The site on phosphoglucosamine mutase from Thermosulfurimonas dismutans posed a problem of mixed chemistry: its helices displayed hydrophobic side chains among many charged ones. An antibody Fv had to cover the former while leaving the latter paired or in water. All structures and outcomes described here were predicted by computation, and none was checked by experiment.

Target sequence: MSVPQVLKNVKVKVKKPLDEIEGLSEKVRSIKEMLGDKGRILVRPSGTEPKYRVMVEGEDRGFIEELAEEVADFIKQRLC

Starting Fv: VH: EVQLQESGAELVRPGTSVKMSCKAAGYTFAHVYIGWVKQRPGHGLEWIGDIDQARNKINYNEKFKGKATLTADTSSSTAYMQLSSLTSEDSALYYCARGDEVIPWVFEYWGQGTLVTVSA VL: DIVMTQSPASLSASVGETVTITCRASENVNNALTWYQQKQGKSPQLLVYNANRLAEGVPSRFSGSGSGTQFSLKINSLQPEDFGSYYCQHMYYRKYTFGTGTKLEIK

Structure prediction before any mutation:
């Protein structure tokens, strides 16, 4: 049985290293703890485009959709 | 420092509506949720819903759909909650609370509460 | 819905004692658990998030522990300002359910 996964692409105006986006590391860490062993989150820049990819995986699609939106909006707020 | 100021106590009759306000100072609405929590005497806390006007998102506890209506005015940094078709079950202290920008879905700042008394 | 049950419902203790309050979730909530403190006549205040992380400004005599369905809040060396009510809350599924509450009273 596959585990639900949500992928969000976030268009931005200015691309930064992830550790230079203030508060993002702590937000991702908090979400990892909320997901526990049953889920995961990955955030990474796209290679050539001014975009970030946000992936959240977990048992409940509604929950992981909300988490993915939270991170996507956080990035957009800081980089748009 | 963020401060939330709620509107004053309300004494209202059954079957009517009441609208209360929550004004934020020291920080903008633009990036956080404003949540609403009910506390009845001798009872615990009960989440009603939250609103993020900047993202055009409102999230209700299913129990309060049709009872509570959440709105906000970003220009005045004020959130509102209207309770409709009031009964004695709606007599309670109602808090507004502001979410944290970094830690998901915790209420970091709380108002002082609006006491609603529904009496015939 | 996930039901949050706290015990004890009330607890009497003296300044300087160490107390532990527990919270049980009816379903696994991982570490998506928050503790709030409500002093008598005051609004709730954030105390612990993600089960064991102290909110800013919270004294180190407070500690949270647990995961899944069983959680504890420990208060070492109680101070006069620690008396009041304590509520756990989960936000799993983005549905906020508060625990039944624990009233901590001065002995």

Binder residues are marked HC (heavy chain) or LC (light chain) and numbered sequentially along each chain; unmarked residues belong to the target. The parent sequence was the best design available when each mutant was made.

The first mutant was LC R53E/LC R94V. LC R53 had formed a salt bridge with E33 while lying against the like-charged R29, and LC R94 had paired with E66. With these mutations, predicted binding weakened sharply. No reliable pose emerged. Both salt bridges were forfeited, and the new glutamate may have repelled E33.

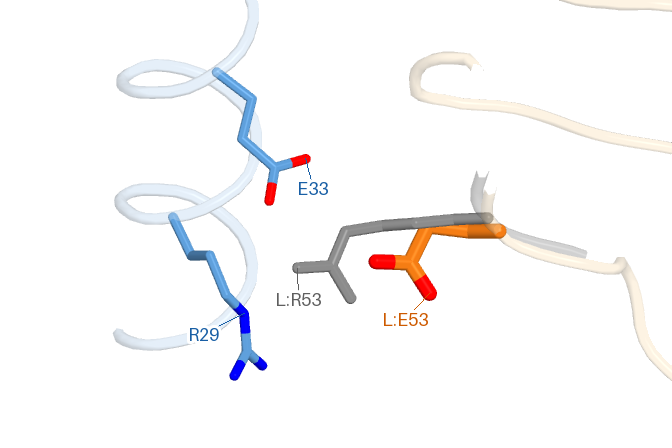
LC R53E overlaid on the parent pose near R29 and E33, with the old side chain gray, the new one orange and target residues blue. In every panel, a dashed line is a polar contact in that particular model; the description keeps to bonds found in a majority of the models.

HC R55M/LC R53I replaced the arginines paired with D73 and E33, respectively. There was reason to expect much weaker binding. The model could not place the Fv with confidence, perhaps because hydrophobic side chains offered those carboxylates no compensating charge.

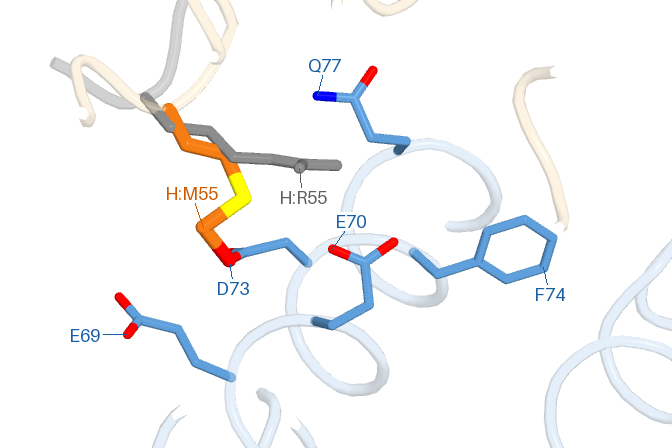
HC R55M with target E69, E70, D73, F74 and Q77.

In HC P104A/LC Y49D, the proline had rested on I31 and M34, and the tyrosine had hydrogen-bonded to E26. This mutant was predicted to bind worse. The alanine only grazed E70, and the aspartate found no lasting partner, plausibly being too short and wrongly charged for E26. HC W105 moved from F63 and E66 toward S30 and I31.

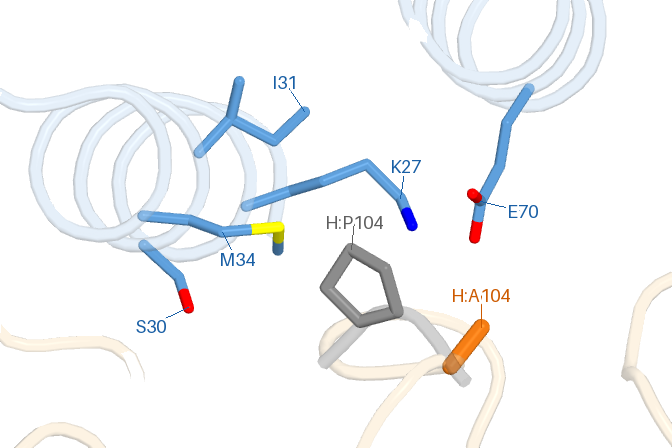
HC P104A with target K27, S30, I31, M34 and E70.

LC A32S/LC R53K/LC M91L altered two residues lying against M34, along with the arginine paired with E33. It seemed to bind far less strongly than the parent sequence in the model. The serine scarcely reached M34, the leucine made no stable contact, and the lysine only brushed E33. Even these conservative substitutions apparently fitted poorly, though their separate costs were unknown.

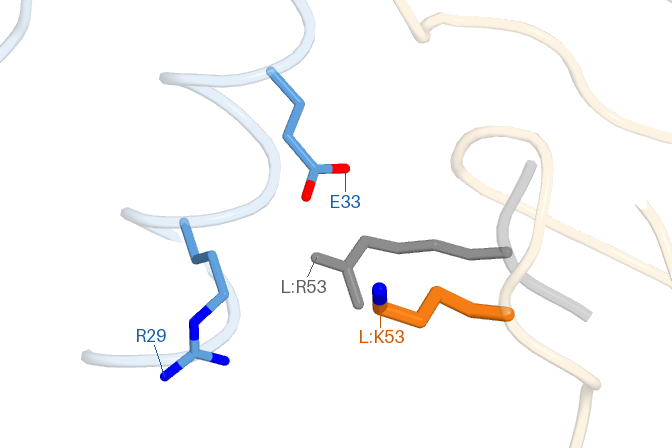
LC R53K with target R29 and E33.

HC W105M/LC N50Y changed the tryptophan spanning M34, F63, E66 and L67, and the asparagine hydrogen-bonded to S30 and E33. Relative to the parent sequence, it was predicted to be a much poorer binder. No dependable complex was obtained. Methionine probably could not replace the broad indole surface, and tyrosine could not reproduce the compact amide's bonds.

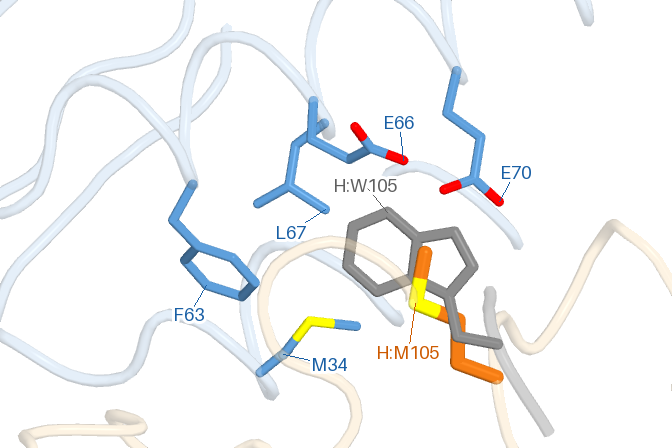
HC W105M with target M34, F63, E66, L67 and E70.

HC P104F/LC N50D put an aromatic ring at the proline's contact with I31 and M34, and an acid at the asparagine's contact with S30 and E33. Modelled binding fell steeply. The pose was uncertain; crowding by the ring and repulsion between the aspartate and E33 were both plausible causes.

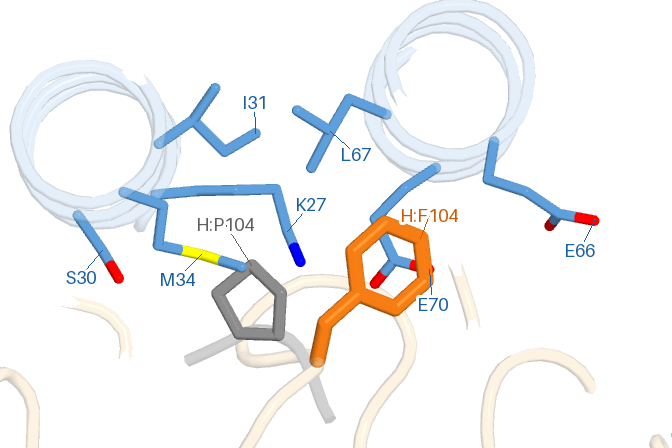
HC P104F overlaid on the parent pose near target I31, M34, L67 and E70.

Next came HC A30S/LC N50F/LC Y93I. The alanine had grazed Q77, the asparagine had bonded to S30 and E33, and the tyrosine had lain against D60 and F63. Weaker binding was expected. The Fv shifted, with LC F50 on M34, LC I93 just reaching E66 and HC S30 lacking a stable contact. HC V102 also lost hold of K27, so the new hydrophobic contact apparently did not repay the disruption.

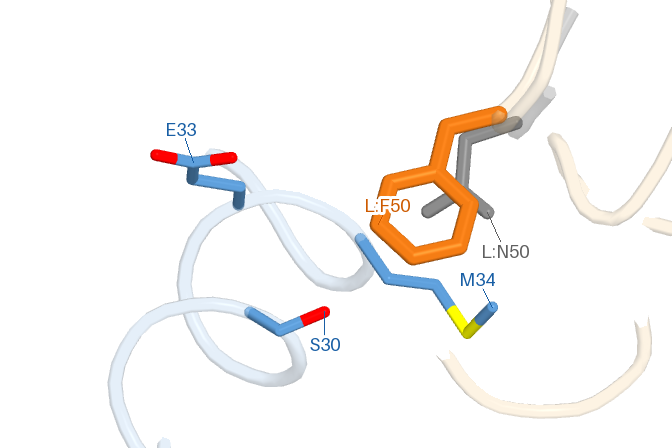
LC N50F with target S30, E33 and M34, the parent Fv overlaid on the new pose.

HC H31Y/HC W105D/LC N31T changed a histidine hydrogen-bonded to Q77, the tryptophan on the hydrophobic patch and an asparagine touching E33. Given these mutations, the Fv was expected to bind far worse. No credible pose was found. An aspartate facing M34, L67 and the acidic E66 was a natural suspect, though it was not tried alone.

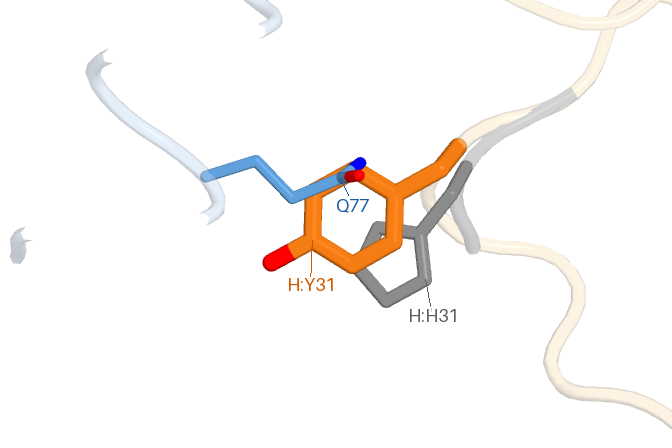
HC H31Y overlaid on the parent pose beside target Q77.

HC A30N/LC N50R/LC R94M affected the faint Q77 contact, the hydrogen bonds to S30 and E33, and the salt bridge to E66. Its computed binding appeared much weaker than that of the parent sequence. The complex could not be modelled reliably. Arginine may have been too long for the space beside S30, while methionine could not pair with E66.

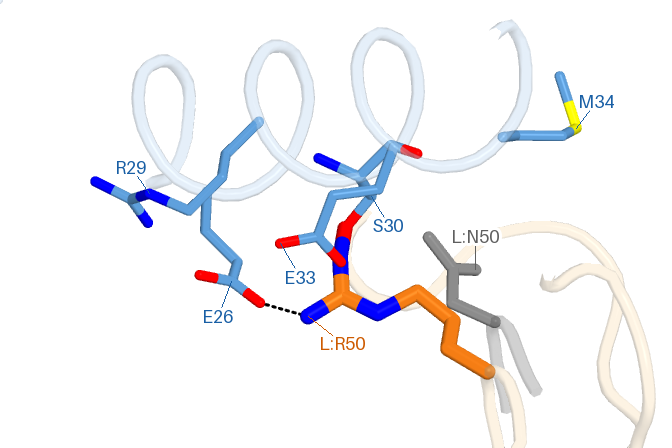
LC N50R with target E26, R29, S30, E33 and M34.

LC N50T/LC Y93H again replaced the asparagine at S30 and E33 and the tyrosine at D60 and F63. The result was predicted to be a roughly equivalent binder, and the parent sequence was retained. The threonine lay against E33 and M34, and the histidine against G62. New hydrogen bonds from HC W105 to E70 and from LC N31 to the E33 backbone may have offset losses that included the HC K57 bridge to E66.

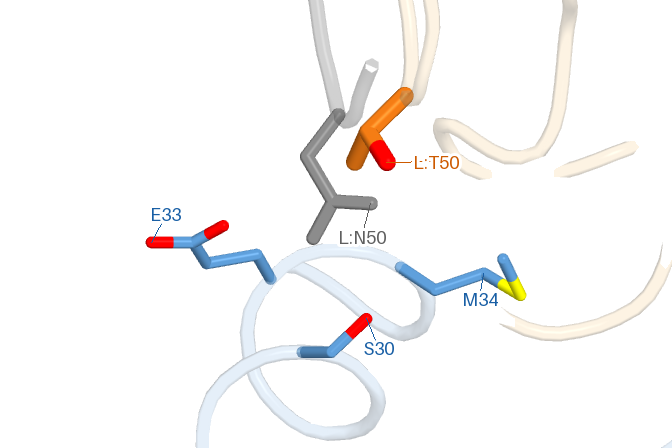
LC N50T with target S30, E33 and M34.

HC P104V/LC R53S/LC Y93F changed the residues touching I31 and M34, R29 and E33, and D60 and F63, respectively. With these applied, predicted binding weakened. Valine and phenylalanine preserved their predecessors' packing, but serine hardly reached E33. The missing salt bridge was a plausible cause, as was a lost backbone hydrogen bond between HC V102 and K27.

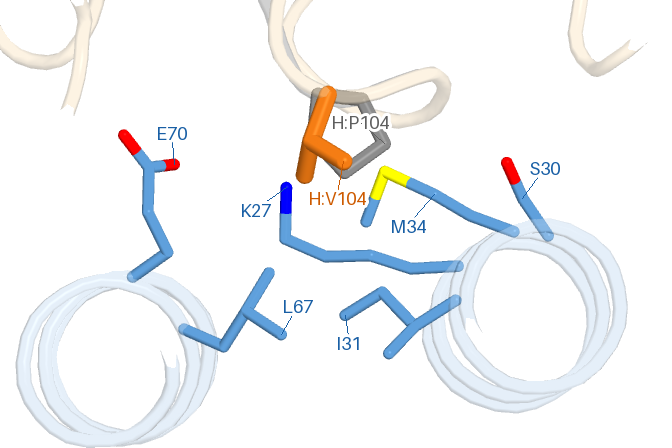
HC P104V with target K27, S30, I31, M34, L67 and E70.

In HC V102F/LC N31L/LC Y49G, the valine had contacted E26, K27 and F74, the asparagine E33, and the tyrosine E26. There was reason to expect weaker binding. The phenylalanine kept the K27 backbone bond but packed against G23 and F74, the leucine stayed on E33 and added a backbone bond, and the glycine had no stable contact. HC P104 left I31 and M34 for E70, suggesting that the larger ring had repositioned the loop.

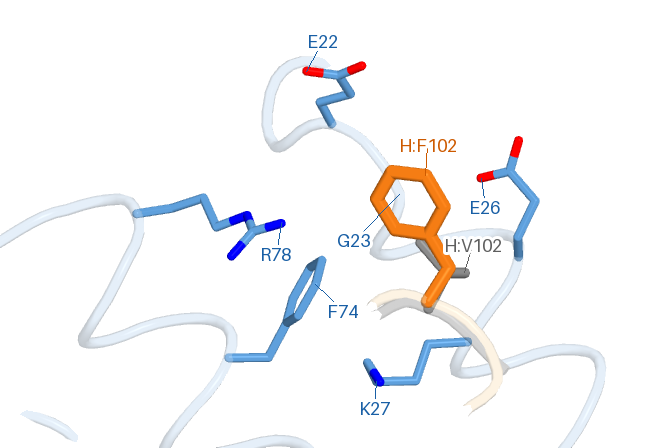
HC V102F with target G23, E26, K27, F74 and R78.

HC P104R/LC Y92I replaced the proline on I31 and M34 and a tyrosine on F63. The Fv was predicted to bind much worse. Its placement was unresolved, possibly because a long, charged side chain did not suit the proline's tight, nonpolar setting.

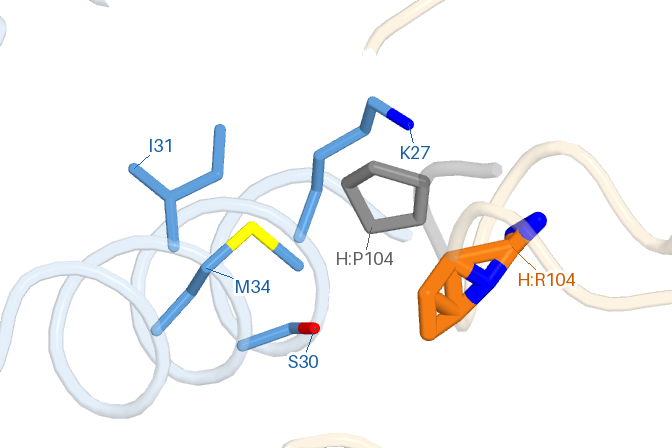
HC P104R with target K27, S30, I31 and M34.

HC K57E/LC R53H/LC M91N changed the lysine paired with E66 and E69, the arginine paired with E33, and the methionine against M34. In the model it seemed to bind far less strongly than the parent sequence. No trustworthy pose resulted. Each change looked unfavorable: an acid among acids, a mostly neutral partner for E33, and a polar amide against M34.

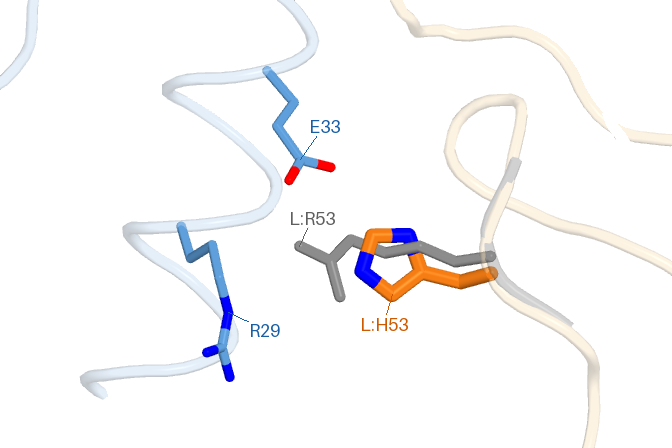
LC R53H overlaid on the parent pose near target R29 and E33.

HC K57H/HC W105N/LC Y49N altered the salt bridges to E66 and E69, the hydrophobic packing around M34 and L67, and the hydrogen bond to E26. Relative to the parent sequence, this made a much poorer predicted binder. The pose was again in doubt; the shorter side chains probably could not reach or cover the same partners.

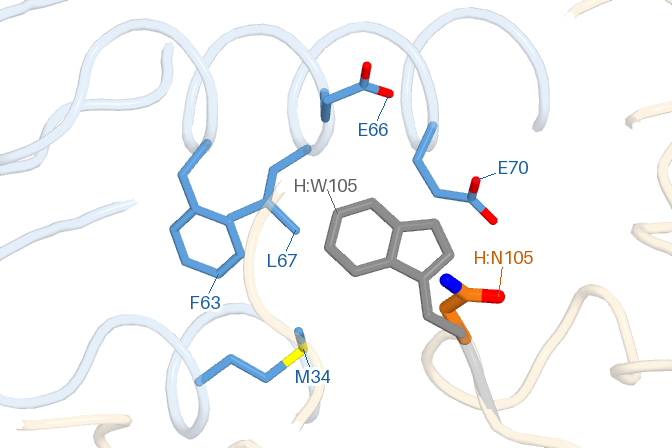
HC W105N overlaid on the parent pose near target M34, F63, E66, L67 and E70.

HC D52Y/LC Y92L replaced an aspartate with no stable target contact and the tyrosine on F63. With these mutations, predicted binding strengthened, and the mutant became the parent sequence. The leucine still lay on F63, and the new tyrosine only brushed D73. LC N31 gained a hydrogen bond to the E33 backbone, while the HC K57 bridge to E66 and the HC P104 contact with M34 disappeared. The contacts did not clearly explain the gain, but removing a negative charge near an acidic helix may have helped.

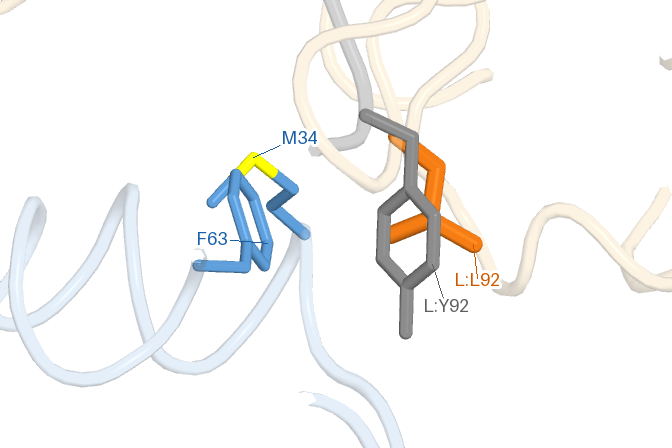
LC Y92L with target M34 and F63.

HC I103L/LC N30G/LC L92Y was built on that sequence, where the isoleucine touched S30, the asparagine contacted L35 and K38 and bonded to the L35 backbone, and the leucine lay on F63. Stronger binding was expected, and these mutations were carried forward. The restored tyrosine packed against both F63 and K38, while HC L103 and LC G30 only skimmed the target. LC N28 also reached K38, so glycine may have made room for its neighbors, although no mutation was isolated.

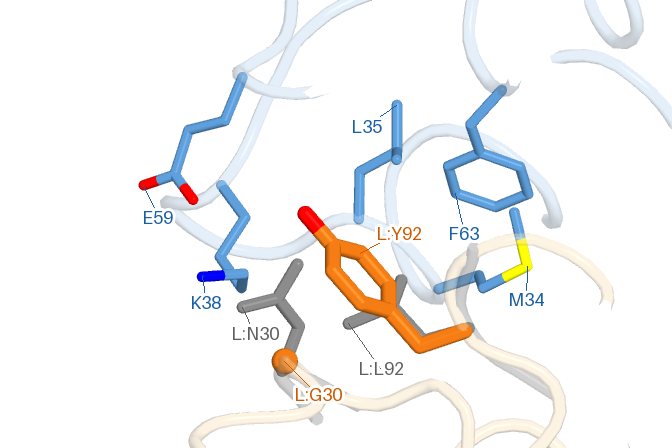
LC N30G/LC L92Y with target M34, L35, K38, E59 and F63.

HC P104G/LC R53K/LC M91E changed the proline, now resting on E70, the arginine paired with E33, and the methionine on M34. Given these changes, the Fv was predicted to bind far worse. No convincing pose remained. Glycine may have loosened the loop, lysine may again have missed E33, and glutamate put a charge against a hydrophobic side chain.

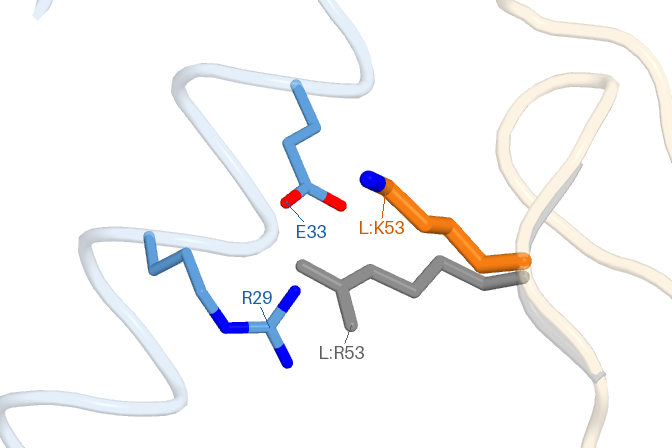
LC R53K overlaid on the parent pose near target R29 and E33.

The best design overall was HC D52Y/HC I103L/LC N30G, with LC Y92 back in place. Its interface was modelled with confidence, and its predicted binding was far better than that of the starting Fv.

Final Fv: VH: EVQLQESGAELVRPGTSVKMSCKAAGYTFAHVYIGWVKQRPGHGLEWIGDIYQARNKINYNEKFKGKATLTADTSSSTAYMQLSSLTSEDSALYYCARGDEVLPWVFEYWGQGTLVTVSA VL: DIVMTQSPASLSASVGETVTITCRASENVGNALTWYQQKQGKSPQLLVYNANRLAEGVPSRFSGSGSGTQFSLKINSLQPEDFGSYYCQHMYYRKYTFGTGTKLEIK

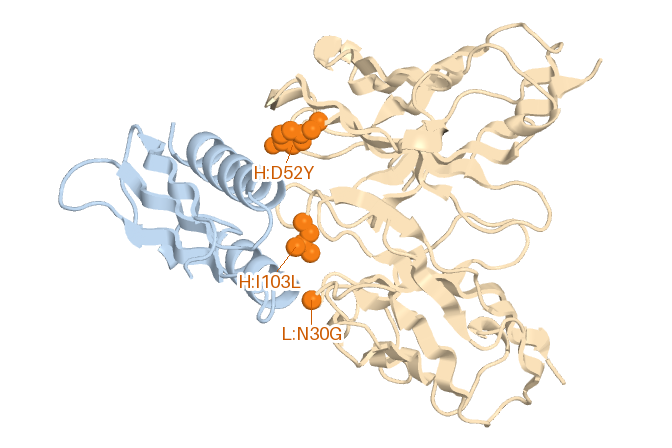
The final complex, with the target pale blue, the binder pale orange and side chains that differ from the start shown as orange spheres.

Taken together, the predictions favored hydrophobic cover for the middle of the site: the broad ring of HC W105 on I31, M34 and L67, LC A32 and LC M91 on M34, and tyrosines at LC 92 and LC 93 on F63. They favored compact residues at HC V102, against K27 and F74, and at HC P104. LC 50 suited a small, neutral polar side chain beside S30 and E33. Around this core, long basic side chains matched the target's acids, with LC R53 at E33, LC R94 at E66, HC K57 at E69 and HC R55 at D73. HC E101 paired with R78, and HC H31 bonded to Q77.

Room for improvement appeared at the margins, with tyrosine replacing the acid at HC 52, leucine at HC 103 and glycine at LC 30. Because mutations always came in groups, individual preferences remained inferences. On that basis, the predictions argued against replacing HC W105, HC P104 or LC R53, even with lysine in the last case, and against bulk or charge at LC 50, polar residues at LC 91, and new acids facing the target's carboxylates.